Reading a minibinder interface on an EthD domain

A methionine lies on a strand of the target, an EthD domain-containing protein from unclassified Sphingobium, in a greasy patch bordered by charged helices. Our 75-residue minibinder meets this site with a loop and two helices. All structures and binding effects here come from computation, not experiment.

Target: MKTKFIVLLKRKDGISPAEFRDHYENSHVPLGAKFIGHLLVHFSRHYPGMMADFTSDDWSTGRMGDEDAGCAYDAISIYEFRDEAAIAEMAEILKQPHVSQALSEDEKKFLDRAACRMGLCDVIEGSGMVAKQS

Starting binder: RRRRRFRFSDDDDGFDYNLDFQLNVLRHLVRKVRAADGETPEIRVLRRRARRLARDLRAYFRENGLDSSELERIL

A model of the two together, with the target as the first chain:
Amino acid sequence: MKTKFIVLLKRKDGISPAEFRDHYENSHVPLGAKFIGHLLVHFSRHYPGMMADFTSDDWSTGRMGDEDAGCAYDAISIYEFRDEAAIAEMAEILKQPHVSQALSEDEKKFLDRAACRMGLCDVIEGSGMVAKQS
Amino acid sequence: RRRRRFRFSDDDDGFDYNLDFQLNVLRHLVRKVRAADGETPEIRVLRRRARRLARDLRAYFRENGLDSSELERIL
């Protein structure tokens, strides 16, 4: 079973989604890559748009006045490691003061840090909903 | 007023050393080592890193006067 690291980000008050995305992609991601990029085999950033309610029957036009139904987070980032030891290495790197300070100082520029979440997730892949080739 | 016992920063900078994240990594490593069907070189590395992380966390808890019951339950 593979484990991934998932980060949920909320932008700080007073910045737009575009400003948040520009800062994340052009400043924070490169900063993080310097410290832990060598541990990863894949890293993706996902910027949710409008999210549909499961009970909505209007997917094609279904944004009728309910912008509060959007995702609570502005970005979802998924880290895939080269092996399980890399997860331990990330923890070792992230506890170093110069690393944690550099990351936290940049986060304060664009994140509501108290609303952000991060954690390890078990990943199950395989057939699931994926159609088998005939 | 309740104080969150896993916050360590005096100056509201709780993200500089995220204890919850470190505990979660330790929990993950211990789980992987305990689930292993034998001692491969890979498992030996994970066990060594888990021991180092546990040692560092115990020191951190001791230096800051924190209750280590949760940490000890992981181990």

Mutations are always in the binder, and the partners they touch belong to the target. Each step is compared with the parent, the best design so far.

Q: R52, on binder helix 2, forms a salt bridge with target E92. Tell me if R52Y compromises binding.

A: No, predicted binding is intact, and the parent stays. Tyrosine makes no steady contact, so this bridge seems dispensable.

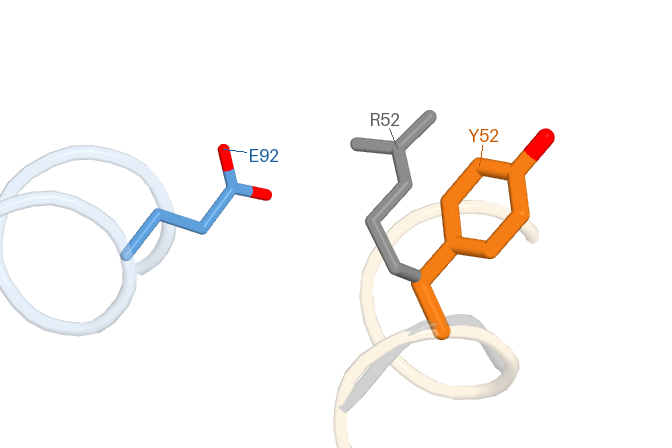
R52Y near target E92, with the old side chain gray, the new one orange and target residues blue. Throughout, dashed lines are the polar contacts of just the one model drawn; the text follows the consensus of the predictions, so the two can differ.

Q: Y17, on helix 1, rests against target K95. How would you describe the impact of Y17W?

A: Positive, by prediction, and it is carried forward. Tryptophan packs on L94, E107 and M118 and hydrogen-bonds to E107. Its larger ring probably covers more of the greasy patch.

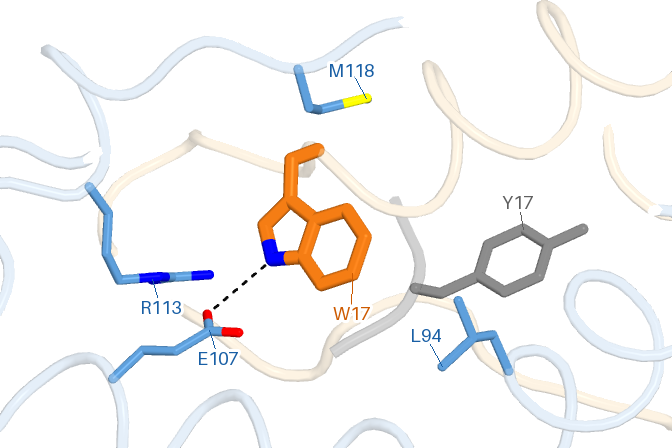
Y17W with target L94, E107, R113 and M118, the old binder laid onto the new pose.

Q: Loop residue D12 has no steady partner. If you tried D12E, what would you anticipate?

A: Essentially no change in modelled binding, so the parent stays. Glutamate keeps the charge and, though longer, finds no partner either.

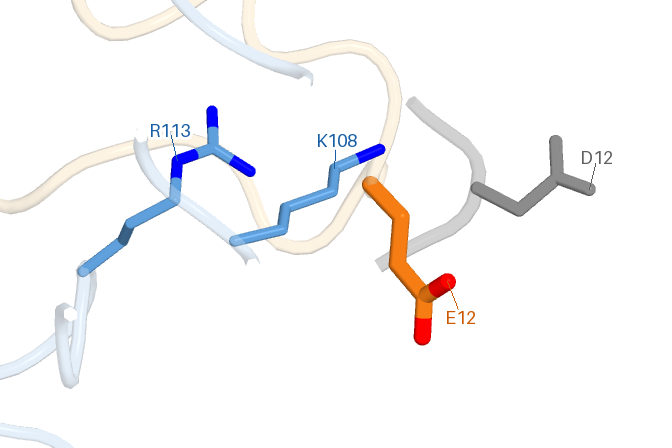
D12E with target K108 and R113.

Q: I only have budget for improvements. Q22, on helix 1, packs on target A91 and hydrogen-bonds to its backbone. Does Q22N qualify?

A: It doesn't; predicted binding goes down. Asparagine only grazes A91 and the pose shifts. The shorter amide apparently cannot reach the backbone.

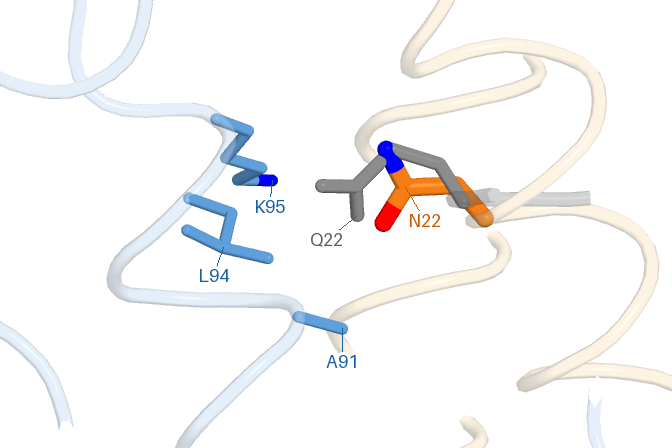
Q22N with target A91, L94 and K95.

Q: In the loop, F6 touches target K95 and D11 pairs with K108 and R113. On helix 1, F21 nestles among F5, M90, A91, L94 and M118. Do F6D, D11F and F21A together compromise binding?

A: Yes, severely, in the model. Both loop positions lose their partners, and alanine only brushes M118. Emptying the hydrophobic patch is a likely cost, though three mutations share the blame.

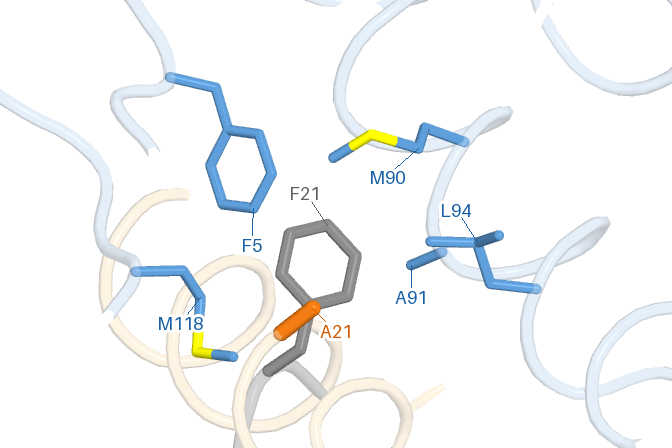
F21A with target F5, M90, A91, L94 and M118.

Q: Loop residue D10 grazes target Q101, and F21 fills that same patch. What is the impact of D10N with F21R?

A: Strongly negative, most likely, and the parent stays. N10 has no steady contact. Arginine still touches F5, L94 and M118, but probably pays for putting a charge in nonpolar surroundings.

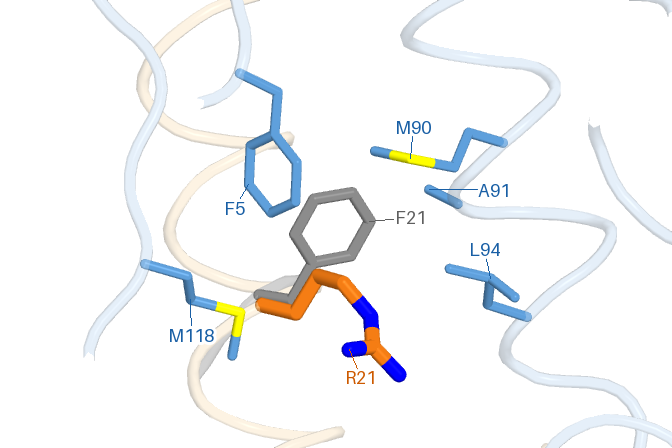
F21R with target F5, M90, A91, L94 and M118.

Q: D11 pairs with target K108 and R113, while N24 on helix 1 scarcely reaches M118 and L120. What would you anticipate from D11P with N24M?

A: A predicted improvement, and both join the parent. Methionine lies across F5, M118, G119 and L120, plausibly suiting these strands better than a short amide. Proline has no steady partner, but binder D10 and D12 take over the bridges to R113 and K108.

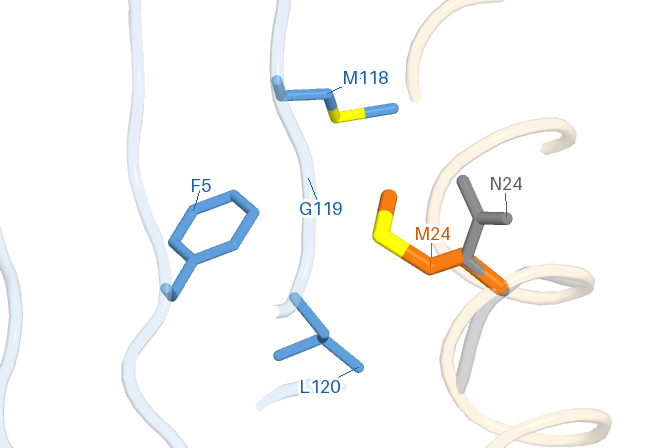
N24M with target F5, M118, G119 and L120.

Q: N18, on helix 1, hydrogen-bonds to the backbone of target L94. Does N18P earn a place in my budget?

A: It doesn't; computed binding falls. Proline makes no steady contact. It cannot donate that hydrogen bond and may also strain the helix.

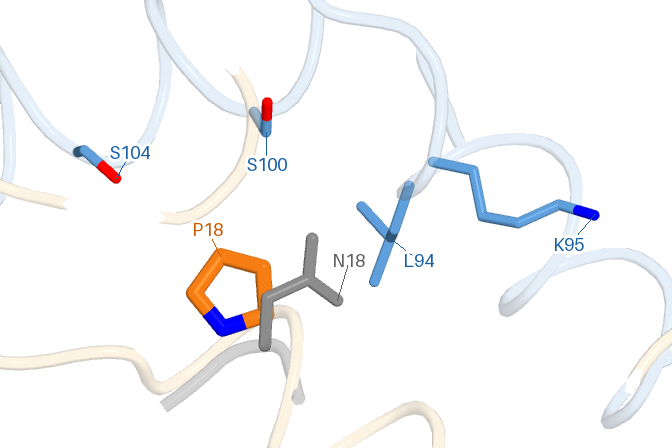
N18P with target L94, K95, S100 and S104.

Q: Loop residue F8 leans on target K95, F21 occupies the hydrophobic patch, and Q22 bonds to A91 and touches K95. Tell me if F8Y, F21L and Q22N compromise binding.

A: They don't; they are predicted to strengthen it, and all are kept. Y8 and N22 both hydrogen-bond to K95, leucine packs on F5, M90 and M118, and binder R7 gains a backbone bond to K95. Q22N hurt alone in an earlier parent, so its value seems to depend on its neighbours.

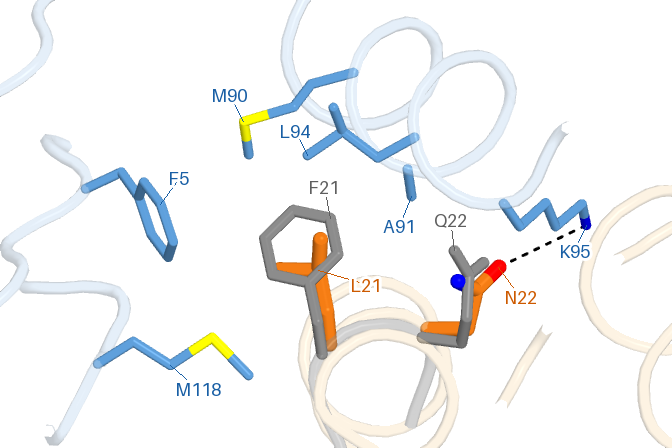
F21L and Q22N with target F5, M90, A91, L94, K95 and M118.

Q: V45, on helix 2, just brushes target A85. How would you describe the impact of V45L?

A: Negligible, most likely, so valine stays. Leucine packs on A85, but binder R49 stops packing on E92, perhaps cancelling a small gain.

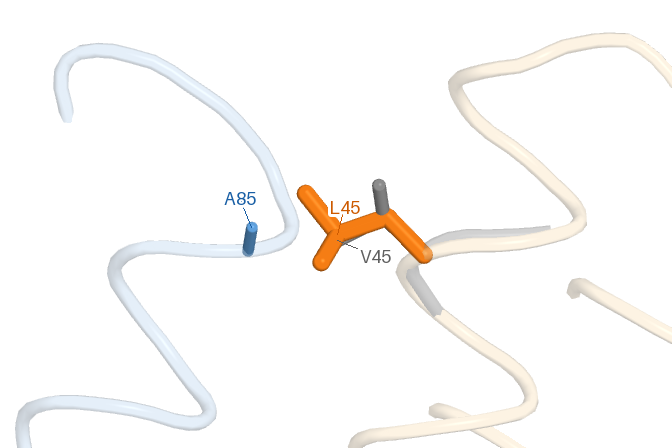
V45L with target A85.

Q: F6 touches target K95, loop residue D13 pairs with R113, and L21 sits on F5, M90 and M118. What would you anticipate from F6W, D13E and L21F?

A: A steep predicted decline. The new residues keep those partners and even add some, so their contacts don't explain it. Elsewhere, binder W17 loses C116 and R117, and N18 loses its bond to S100, hinting that extra bulk unsettles the fit.

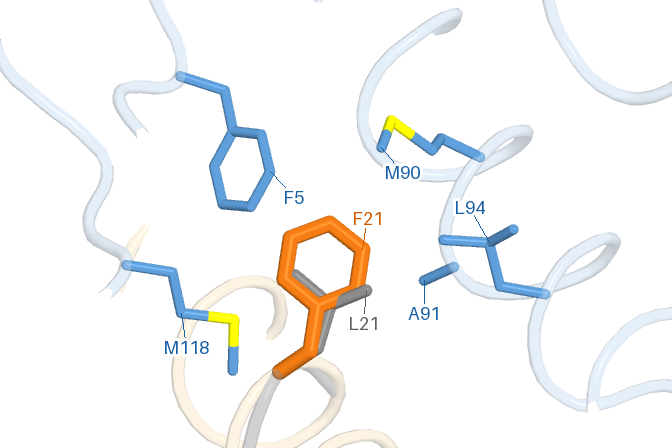
L21F with target F5, M90, A91, L94 and M118.

Q: N18 bonds to target L94 and S100, nearby L19 has no steady contact, and R49 on helix 2 bridges to E89 and E92. Do N18T, L19G and R49S qualify as an improvement?

A: They don't; modelled binding drops sharply. Threonine only packs on K95, serine grazes A88, and binder F6 and R7 let go of K95. Lost polar bonds and a helix loosened by glycine could each contribute.

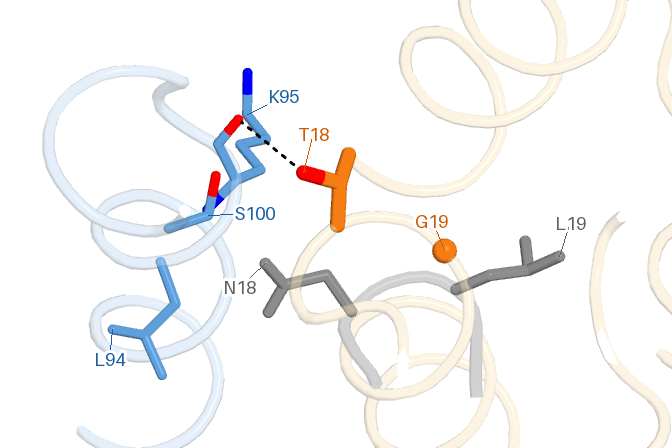
N18T and L19G with target L94, K95 and S100.

Q: D13 pairs with target R113. H28, on helix 1, packs on T3 and L120 and hydrogen-bonds to E84. Do D13E and H28Y compromise binding?

A: Yes, heavily, by prediction. Tyrosine keeps those partners and adds I87, but E13 loses its bridge and binder N18 stops packing on L94 and K95. Either mutation could be responsible.

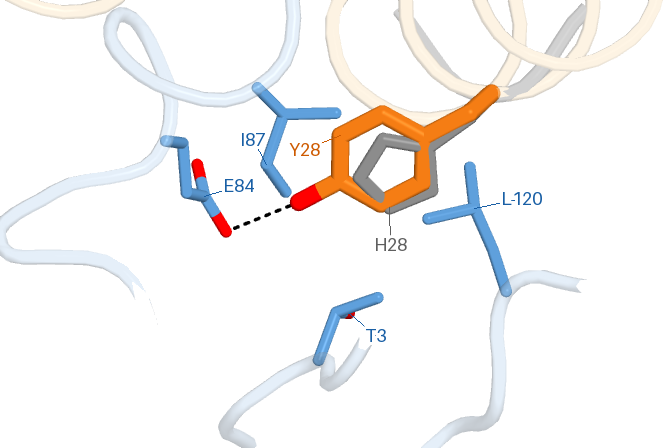
H28Y with target T3, E84, I87 and L120.

Q: H28 holds target T3, E84 and L120, and D56 on helix 2 bridges to K95. What is the impact of H28N with D56L?

A: Strongly negative, most likely. The model cannot place this binder with confidence, so there are no reliable contacts to explain it.

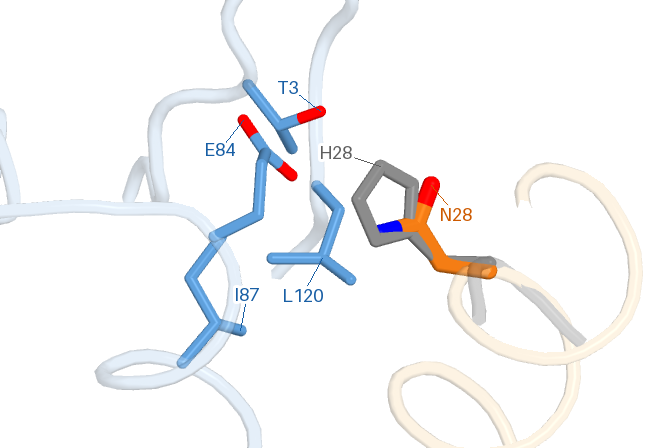
H28N with target T3, E84, I87 and L120.

Q: Loop residue F15 lies against target R113. If you tried F15A, what would you anticipate?

A: Essentially no predicted change, and the parent stays. Alanine hardly reaches R113, suggesting the ring contributes little.

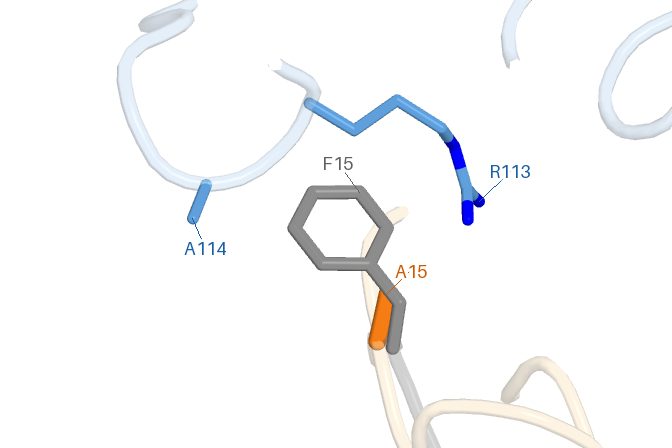
F15A with target R113 and A114.

Q: N22 hydrogen-bonds to target K95, and M24 spans M118, G119 and L120. Are N22M and M24L worth my budget?

A: No; computed binding falls a long way. M22 packs on A91, L94 and K95 without the hydrogen bond, and L24 keeps only M118. The pose shifts and binder F6 and R7 release K95. Branched leucine may lack methionine's reach, though neither mutation is isolated.

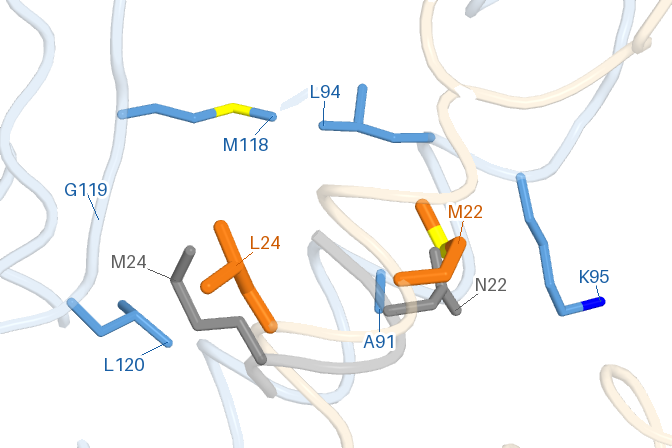
M24L and N22M with target A91, L94, K95, M118, G119 and L120.

Q: Loop residue R5 grazes target P97, D13 pairs with R113, and N22 bonds to K95. Tell me if R5K, D13P and N22D compromise binding.

A: Yes, predicted binding suffers greatly. D22 gains a salt bridge to K95, but K5 and P13 have no steady partners, and binder F6 and R7 again lose K95. One new bridge apparently cannot make up for a disturbed loop.

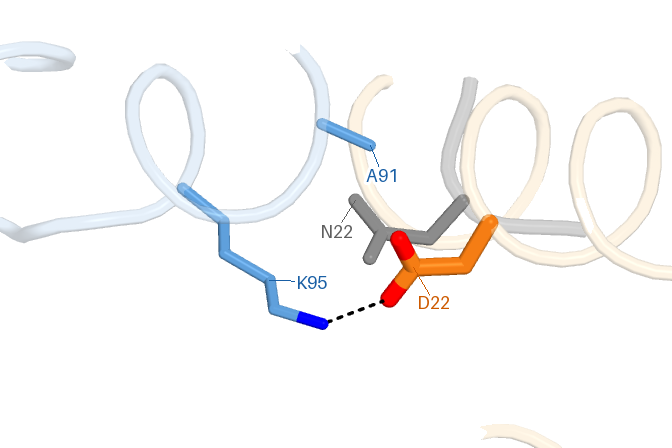
N22D with target A91 and K95.

Q: D12 now pairs with target K108, D13 pairs with R113, and L53 on helix 2 brushes A91, E92 and K95. How would you describe D12E, D13S and L53A together?

A: Strongly negative, most likely. Both bridges vanish, and A53 has no steady contact. D12E was harmless before D12 had a partner, so the loop's charges may matter more now. Shrinking L53 could also weaken the binder's own packing.

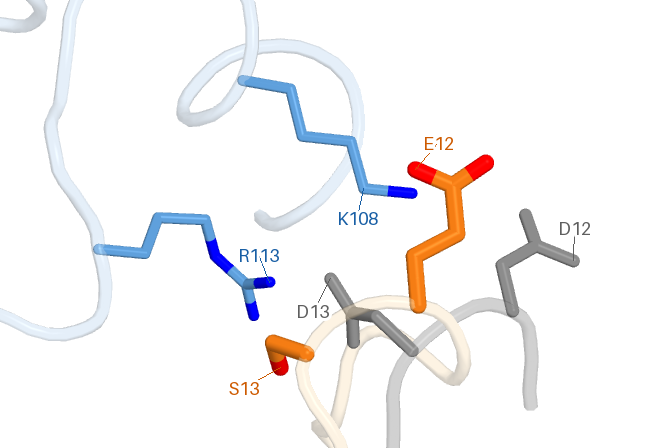
D13S and D12E with target K108 and R113.

The best design carries F8Y, D11P, Y17W, F21L, Q22N and N24M. It is predicted to bind far better than the start, with a confidently modelled interface.

Final binder: RRRRRFRYSDPDDGFDWNLDLNLMVLRHLVRKVRAADGETPEIRVLRRRARRLARDLRAYFRENGLDSSELERIL

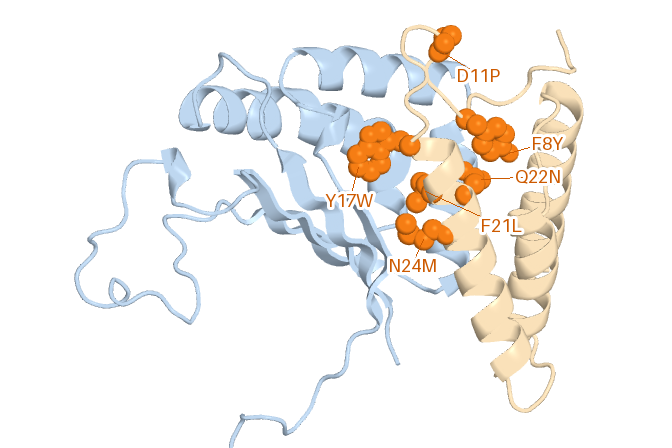
The final complex, target pale blue and binder pale orange, with side chains that differ from the start as orange spheres.

The predictions favor hydrophobic cover around target M118: tryptophan at binder position 17, leucine at 21 and methionine at 24. Only the tryptophan's benefit is shown in isolation. Around target L94 and K95, they favor hydrogen bonds from binder N18, N22, Y8 and the R7 backbone. Aspartates at binder positions 10, 12 and 13 complement target K108 and R113, while binder H28 holds T3, E84 and L120. Binder positions 15, 45 and 52 look tolerant.

The predictions argue against proline at 18 and, on evidence from combined mutations, against a tiny or charged residue at 21, replacing D13 or H28, and pulling the loop away from target K95. Added contacts alone do not guarantee better modelled binding.